Mutations in a minibinder against a Spirosoma lipocalin-like protein

The target is a lipocalin-like domain-containing protein from Spirosoma.

Target sequence: MKKYYAFLVLLGIGFAACTKNNDVAPDSSSRIAGTYQLTYIRQDSADVVDSLVLPYIVGGQTVISGTITATRIAGTTPTDSLAVSLTVQGQASTSPLGRVEVRTNGNSYDLYSGTDKVGTADGTNIEIDTDPANTQTFRLVLRGKK

Starting binder sequence: SDEILIEGFDEALERGDFIALAIILNYLSPDSLEYLEERLEEKIKGGDPRKYQMYKFIFEIIRRRRRELRR

Co-folded model of the target and the binder:
């Protein structure tokens, strides 16, 4: 009962409009902004859980690496646009993950899509989790570190 | 050249790193996919029976990918 078709979801995640930012005073959206090196992917599809530590190295050479990029969007609510990029043998492919509202939570930040918490960040580490309550058949977890 | 990707595929197949397999498959040339299909067919015929279902599943994914690229 393994559902390997879920692997194709990695390249077709979400849609988001790109919005140019003007310079603004630092807030929570600016504190998490930047490029994080992707260190971990987990994908749940039905009863199958798969994970991968990145960079994926074979014979001393990096075969797969990636990044998570958080880009501040100007506005009244602290918001970042998220994207994931995978590099395979020097070819990069970037997929938008959507926009998140960035809410301060103590010494870190919670990332929200609407009313759903979909991640955390602290300016050095970021984690995205599309279904942290584990209520659906598909779940994608991405971790990045600066 | 696909040599590094084929090595990566072989390592991922041996270790059961399915996310890596799925990613690599999107970057392999039609000639490389044909080569890997033939090797998987050999593994299905004479390989470890505990891995038969995995090899068969990956084999069918490669065949589908090849059909997509010939269109």
């Amino acid at each position: 009962m393994k559902k390997y078709y879920a692997f194709l979801v990695l390249l077709g995640i979400g849609f988001a409009a790109c919005t140019k930012n003007n310079d603004v005073a630092p807030d929570s959206s600016s504190r998490i902004a930047g490029t994080y090196q992707l260190t971990y992917i987990r994908q749940d599809s039905a009863d199958v859980v798969d994970s991968l530590v990145l960079p994926y190295i074979v014979g001393g050479q990096t075969v797969i690496s990636g990044t998570i990029t958080a880009t501040r969007i100007a506005g009244t609510t602290p918001t970042d646009s998220l994207a994931v990029s995978l590099t395979v043998q020097g070819q990069a492919s970037t997929s938008p993950l959507g926009r998140v509202e960035v809410r301060t939570n103590g010494n870190s930040y919670d990332l929200y899509s609407g009313t759903d918490k979909v991640g955390t960040a602290d300016g050095t580490n970021i984690e995205i989790d599309t279904d942290p309550a584990n209520t659906q058949t598909f779940r994608l977890v991405l971790r990045g570190k600066k | 050249s696909d040599e590094i990707l084929i090595e990566g595929f072989d390592e991922a197949l041996e270790r059961g790193d399915f996310i890596a397999l799925a990613i690599i498959l999107n970057y392999l040339s039609p000639d490389s996919l044909e080569y890997l299909e033939e090797r998987l067919e050999e593994k299905i015929k004479g390989g470890d029976p505990r891995k038969y279902q995995m090899y068969k599943f990956i084999f069918e994914i490669i065949r589908r990918r090849r059909r997509e690229l010939r269109r």

All structures and effects on binding described here come from computation, not experiment.

1. The first design carries Ile24Arg, in binder helix 2, where isoleucine rests against target Val63. Predicted binding is reduced, and the starting binder remains the parent sequence. No reliable binding pose emerges, probably because a long, charged side chain suits this nonpolar spot poorly.

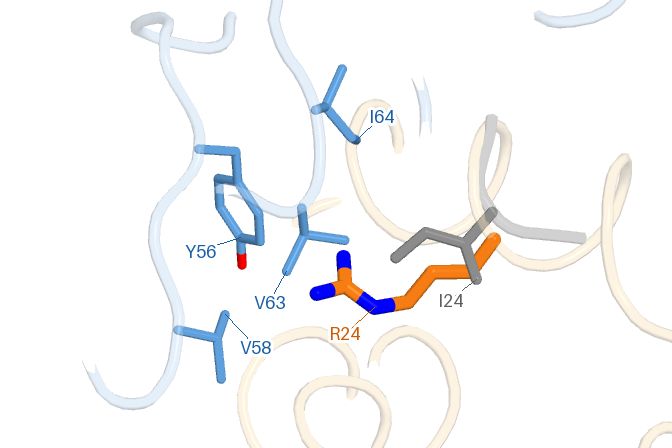
Ile24Arg overlaid on the parent pose near target Tyr56, Val58, Val63 and Ile64, with the old side chain gray, the new one orange and target residues blue. These views use one predicted model apiece and draw its polar contacts as dashes; the text counts only contacts that most of the models share.

2. Ser1Gln changes the binder's first residue, which only grazes target Gln89. The prediction is essentially unchanged, and the mutation is not kept. Glutamine makes the same marginal contact, suggesting that this terminus contributes little. Elsewhere, binder Ala22 loses its packing against target Phe7.

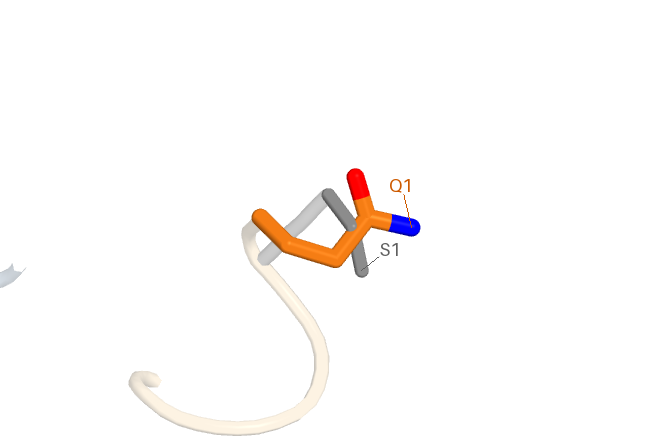
Ser1Gln, with no target residue near enough to be drawn.

3. Ile19Leu/Ile24Val alters helix 2, where Ile19 contacts target Ile41, Asp50, Ser51 and Leu52, and Ile24 meets target Val63. The design comes out behind in the prediction and is dropped. Its placement on the target is uncertain. Both replacements stay hydrophobic, so shape or size appears to matter at one or both positions.

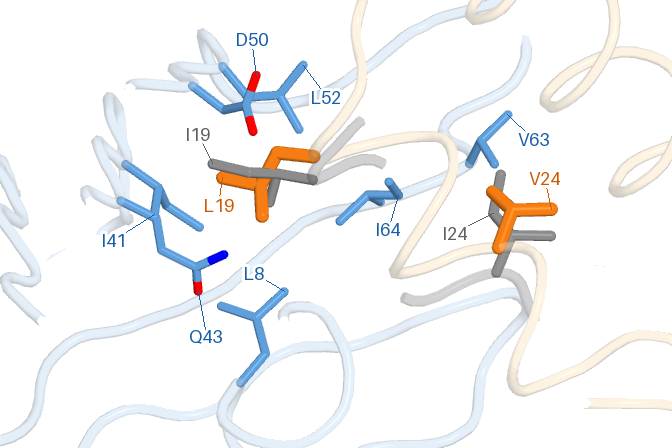
Ile19Leu/Ile24Val among target residues including Ile41, Asp50, Leu52 and Val63.

4. Leu5Phe/Ile19Gln/Phe57Leu again replaces Ile19, along with Leu5 in helix 1, which touches target Gln89, and Phe57 in helix 4, which touches target Tyr4. The predicted effect is strongly negative, so the parent sequence stands. The model finds no dependable pose. A polar amide facing target Ile41 and Leu52 is a plausible cause, though the other mutations may contribute.

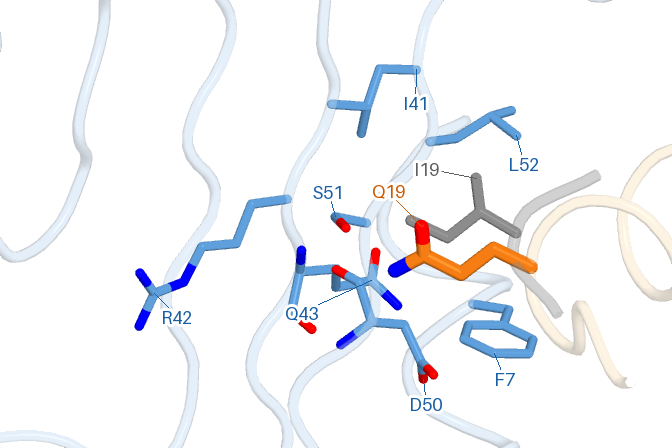
Ile19Gln overlaid on the parent pose near target Ile41, Asp50, Ser51 and Leu52.

5. Asp17Gly removes a side chain in the loop before helix 2 that lies against target Leu52 and Tyr56 and hydrogen-bonds to the latter. Predicted binding is greatly improved, and this design becomes the parent sequence. Gly17 only brushes target Asp50, but the backbones of binder Gly8 and Phe18 gain hydrogen bonds to target Tyr56 and Asp50, respectively. Binder Ile4 also reaches target Val58, while binder Ala22 eases off target Phe7. Glycine may let the backbone settle closer, and removing a negative charge near Asp50 may relieve repulsion.

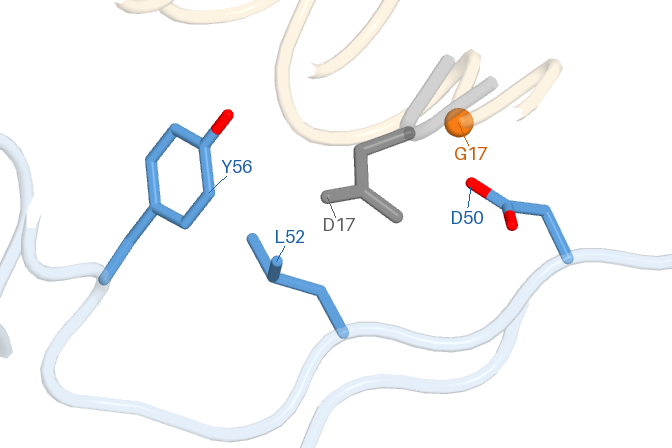
Asp17Gly with target Asp50, Leu52 and Tyr56.

6. The next design is Ile4Ser/Glu7Tyr/Arg64Met. In helix 1, Ile4 contacts target Val58, Gln61 and Gln89, and Glu7 also leans on Val58; Arg64 in helix 4 has no steady partner. The design falls far behind in the prediction and is discarded. Ser4 hydrogen-bonds to Gln89, Tyr7 scarcely reaches Val58, and Met64 meets target Tyr5. These contacts probably fail to make up for the packing lost from helix 1.

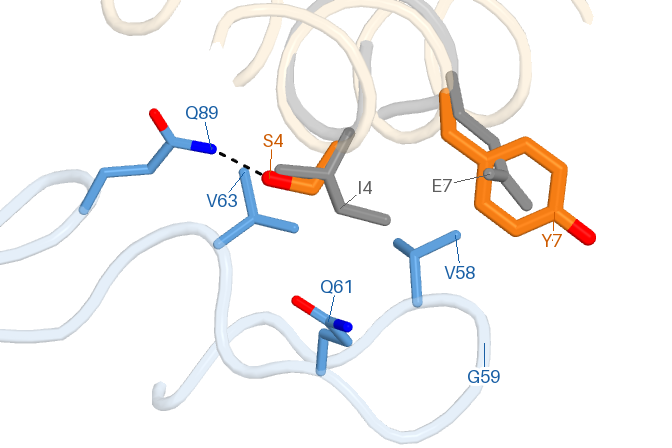
Ile4Ser/Glu7Tyr with target Val58, Gly59, Gln61, Val63 and Gln89.

7. Ala22Glu lengthens a helix 2 residue that only just reaches target Phe7. The predicted effect is about neutral, and alanine stays. Glutamate lies against target Phe7 and Leu8 and hydrogen-bonds to their backbone, a gain perhaps offset by the cost of drawing a charge out of water.

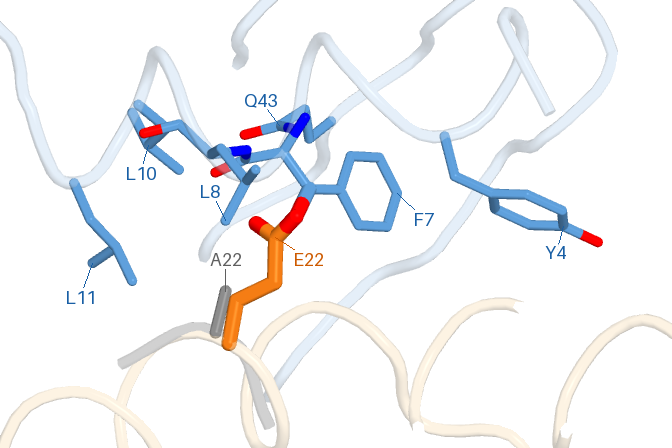
Ala22Glu among target residues including Phe7 and Leu8.

8. In Gly8Phe/Gln53Leu/Ile61Met, the helix 1 glycine whose backbone bonds to target Tyr56 changes together with two helix 4 residues lacking steady target contacts. Predicted binding is sharply reduced, and none of the mutations is retained. The complex has no well-defined pose. A ring at position 8 may crowd a close approach to Tyr56, although this design does not isolate it.

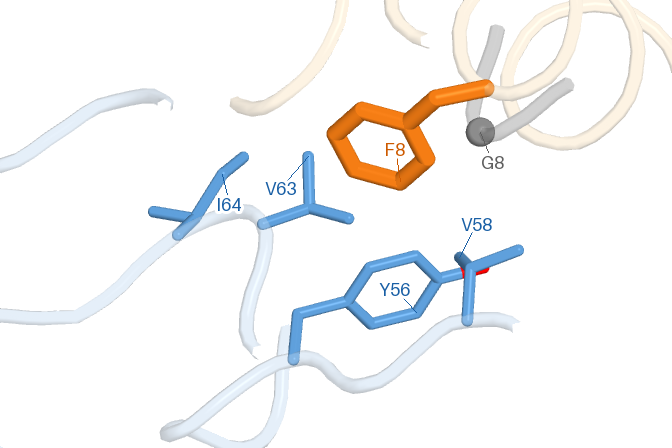
Gly8Phe with target Tyr56, Val58, Val63 and Ile64.

9. Leu5Gln/Phe57Leu replaces the binder residues touching target Gln89 and Tyr4, respectively. The parent sequence stays well ahead in the prediction and is retained. Both new residues keep those partners. Binder Ile24 gains target Ile64, binder Tyr27 bonds to the backbone of target Leu86, and binder Ile4 loses target Val58. These shifts do not explain so large a decline.

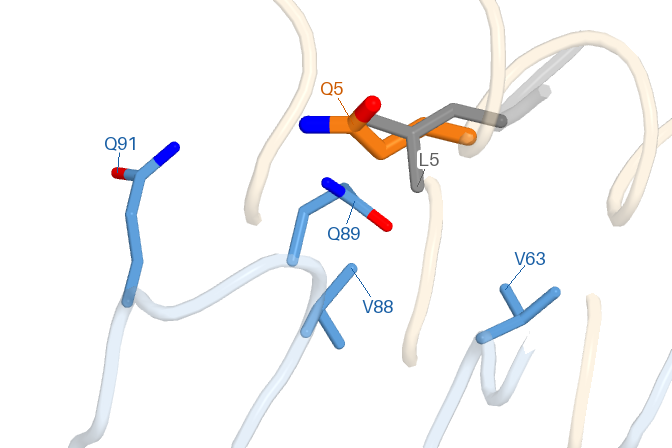
Leu5Gln with target Val63, Val88, Gln89 and Gln91.

10. Gly8Leu/Glu11Lys/Ile23Leu spans helices 1 and 2: the Gly8 backbone bonds to target Tyr56, Glu11 touches target Val58, and Ile23 sits against target Ile64 and Leu86. With a strongly negative predicted effect, the design is set aside. It cannot be placed reliably on the target. Bulk at position 8 is again a suspect, but so are the charge reversal and the altered branching at position 23.

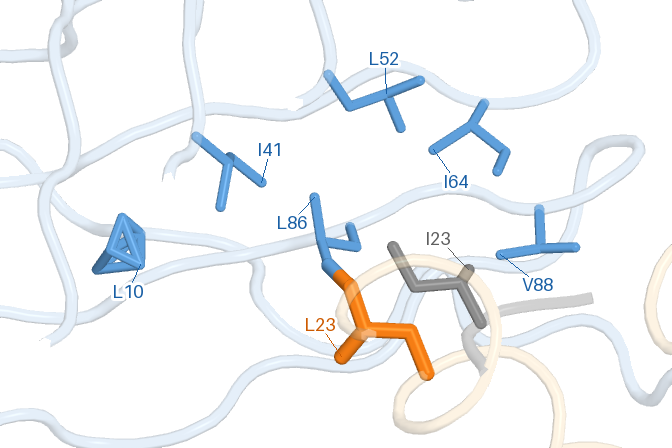
Ile23Leu among target residues including Ile64, Leu86 and Val88.

11. Ile4Glu alone replaces the helix 1 side chain lying across target Val58, Gln61 and Gln89. Predicted binding is greatly reduced, so isoleucine stays. Glutamate makes a hydrogen bond to Gln89 but gives up the packing, as serine did in design 6. The position seems to need nonpolar bulk more than a polar bond.

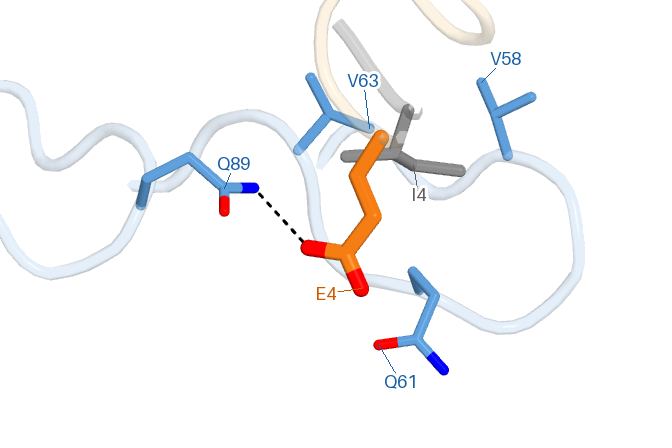
Ile4Glu with target Val58, Gln61, Val63 and Gln89.

12. Leu5Lys/Phe18Tyr/Phe59Leu involves three helices. Leu5 touches target Gln89; Phe18 in helix 2 contacts target Val48 and bonds through its backbone to target Asp50; Phe59 in helix 4 has no steady target contact. The design comes out ahead in the prediction, and all three mutations are carried forward. Lys5 lies along target Val88 and Gln89 and hydrogen-bonds to Gln91, while contacts at positions 18 and 59 are unchanged. Binder Ile24 gains target Ile64, binder Tyr27 bonds to target Ser93, and binder Ile4 loses target Val58. Lysine's nonpolar stem and polar tip may suit this mixed surface, but its share of the gain is unknown.

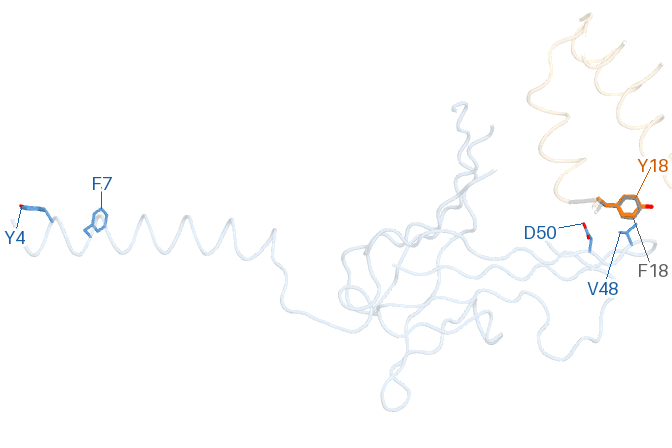
Phe18Tyr with target Tyr4, Phe7, Val48 and Asp50.

13. Tyr27Leu removes a helix 2 side chain that rests on target Val88 and Gln91 and hydrogen-bonds to Ser93. The predicted effect is large and negative, and tyrosine is kept. No trustworthy pose remains, probably because leucine supplies neither the flat ring nor the hydroxyl.

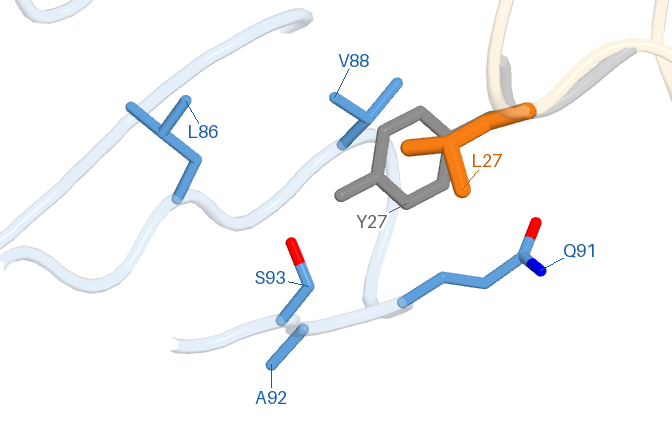
Tyr27Leu overlaid on the parent pose near target Val88, Gln91 and Ser93.

14. Leu21Met/Gln53Arg changes residues in helices 2 and 4, neither in steady contact with the target. Predicted binding is improved, and both mutations enter the parent sequence. Arg53 forms a salt bridge with target Asp47, and binder Phe57 gains contact with target Val48. Met21 still has no steady target partner, so the charge pair is the likelier cause, though it is not tested alone.

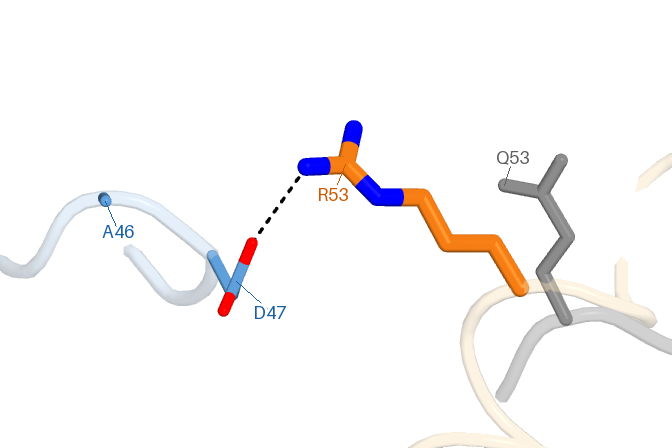
Gln53Arg with target Ala46 and Asp47.

15. Ala12Gly/Tyr27Phe trims helix 1 Ala12, whose backbone bonds to target Tyr56, and Tyr27, which engages target Val88, Gln91 and Ser93. The prediction puts this design far behind, and it is not adopted. Its pose is unresolved. Phenylalanine lacks the hydroxyl for bonding to Ser93, and glycine may loosen helix 1; either could be responsible.

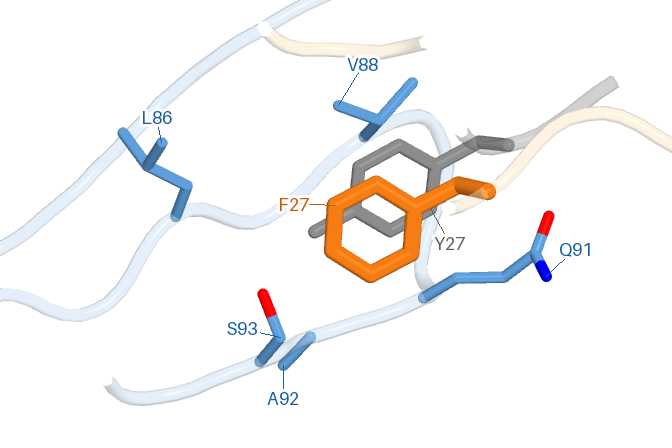
Tyr27Phe overlaid on the parent pose near target Val88, Gln91 and Ser93.

16. Gly16Asn/Arg64Ile replaces a loop glycine that skims target Asp50 and a helix 4 arginine that skims target Leu8. Predicted binding is much reduced, leaving the parent sequence in place. No convincing pose is found, which such faint contacts do not explain. The loop may need a backbone shape that glycine adopts most easily, though a role for Arg64 cannot be excluded.

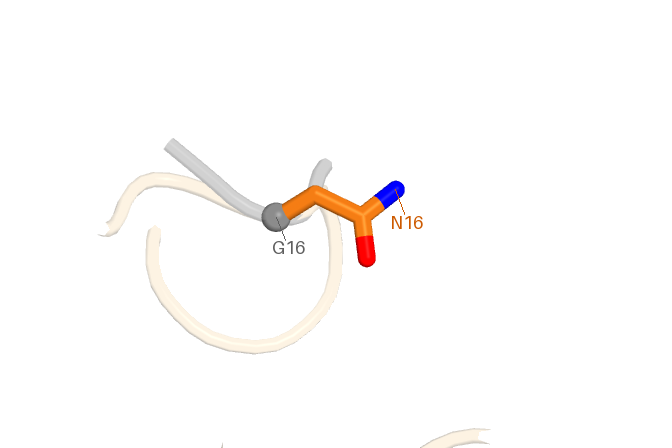
Gly16Asn overlaid on the parent pose, with no target residue close enough to show.

Design 14 is the best overall, with predicted binding far better than that of the starting binder. It carries Leu5Lys/Asp17Gly/Phe18Tyr/Leu21Met/Gln53Arg/Phe59Leu.

Final binder sequence: SDEIKIEGFDEALERGGYIAMAIILNYLSPDSLEYLEERLEEKIKGGDPRKYRMYKFILEIIRRRRRELRR

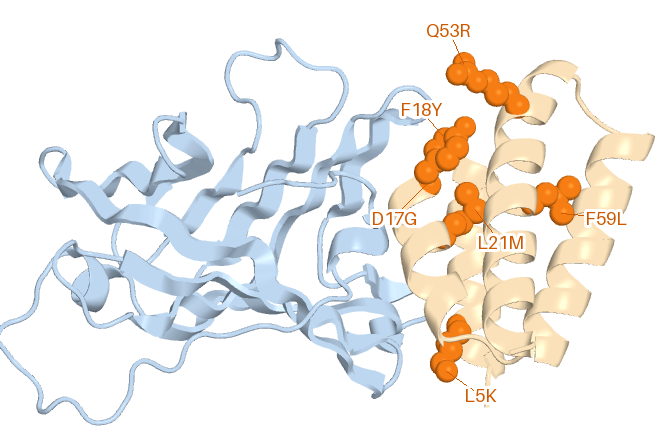
The final complex, with the target pale blue, the binder pale orange and side chains that differ from the start as orange spheres.

The predictions favor a hydrophobic helix 2 face against the target's strands: binder Ile19 on target Ile41 and Leu52, Ala20 on Leu52 and Tyr56, Ile23 on Ile64 and Leu86, and Ile24 on Val63 and Ile64. They favor tyrosine at binder position 27, offering a ring to target Val88 and Gln91 and a hydroxyl to Ser93. In helix 1, position 4 prefers a nonpolar side chain. Small residues also appear important: binder Gly8 and Ala12 make backbone bonds to target Tyr56, and Gly17 seems to let the adjoining backbone reach target Asp50. Binder Lys5 near target Gln91, Tyr18 on target Val48 and Arg53 opposite target Asp47 are favored as parts of combined mutations.

The predictions disfavor glutamate at binder position 4, aspartate at 17, arginine at 24 and leucine at 27. Less certainly, because other mutations came with them, they argue against adding bulk at 8, replacing Ala12 or Gly16, reshaping the helix 2 isoleucines and removing the Tyr27 hydroxyl.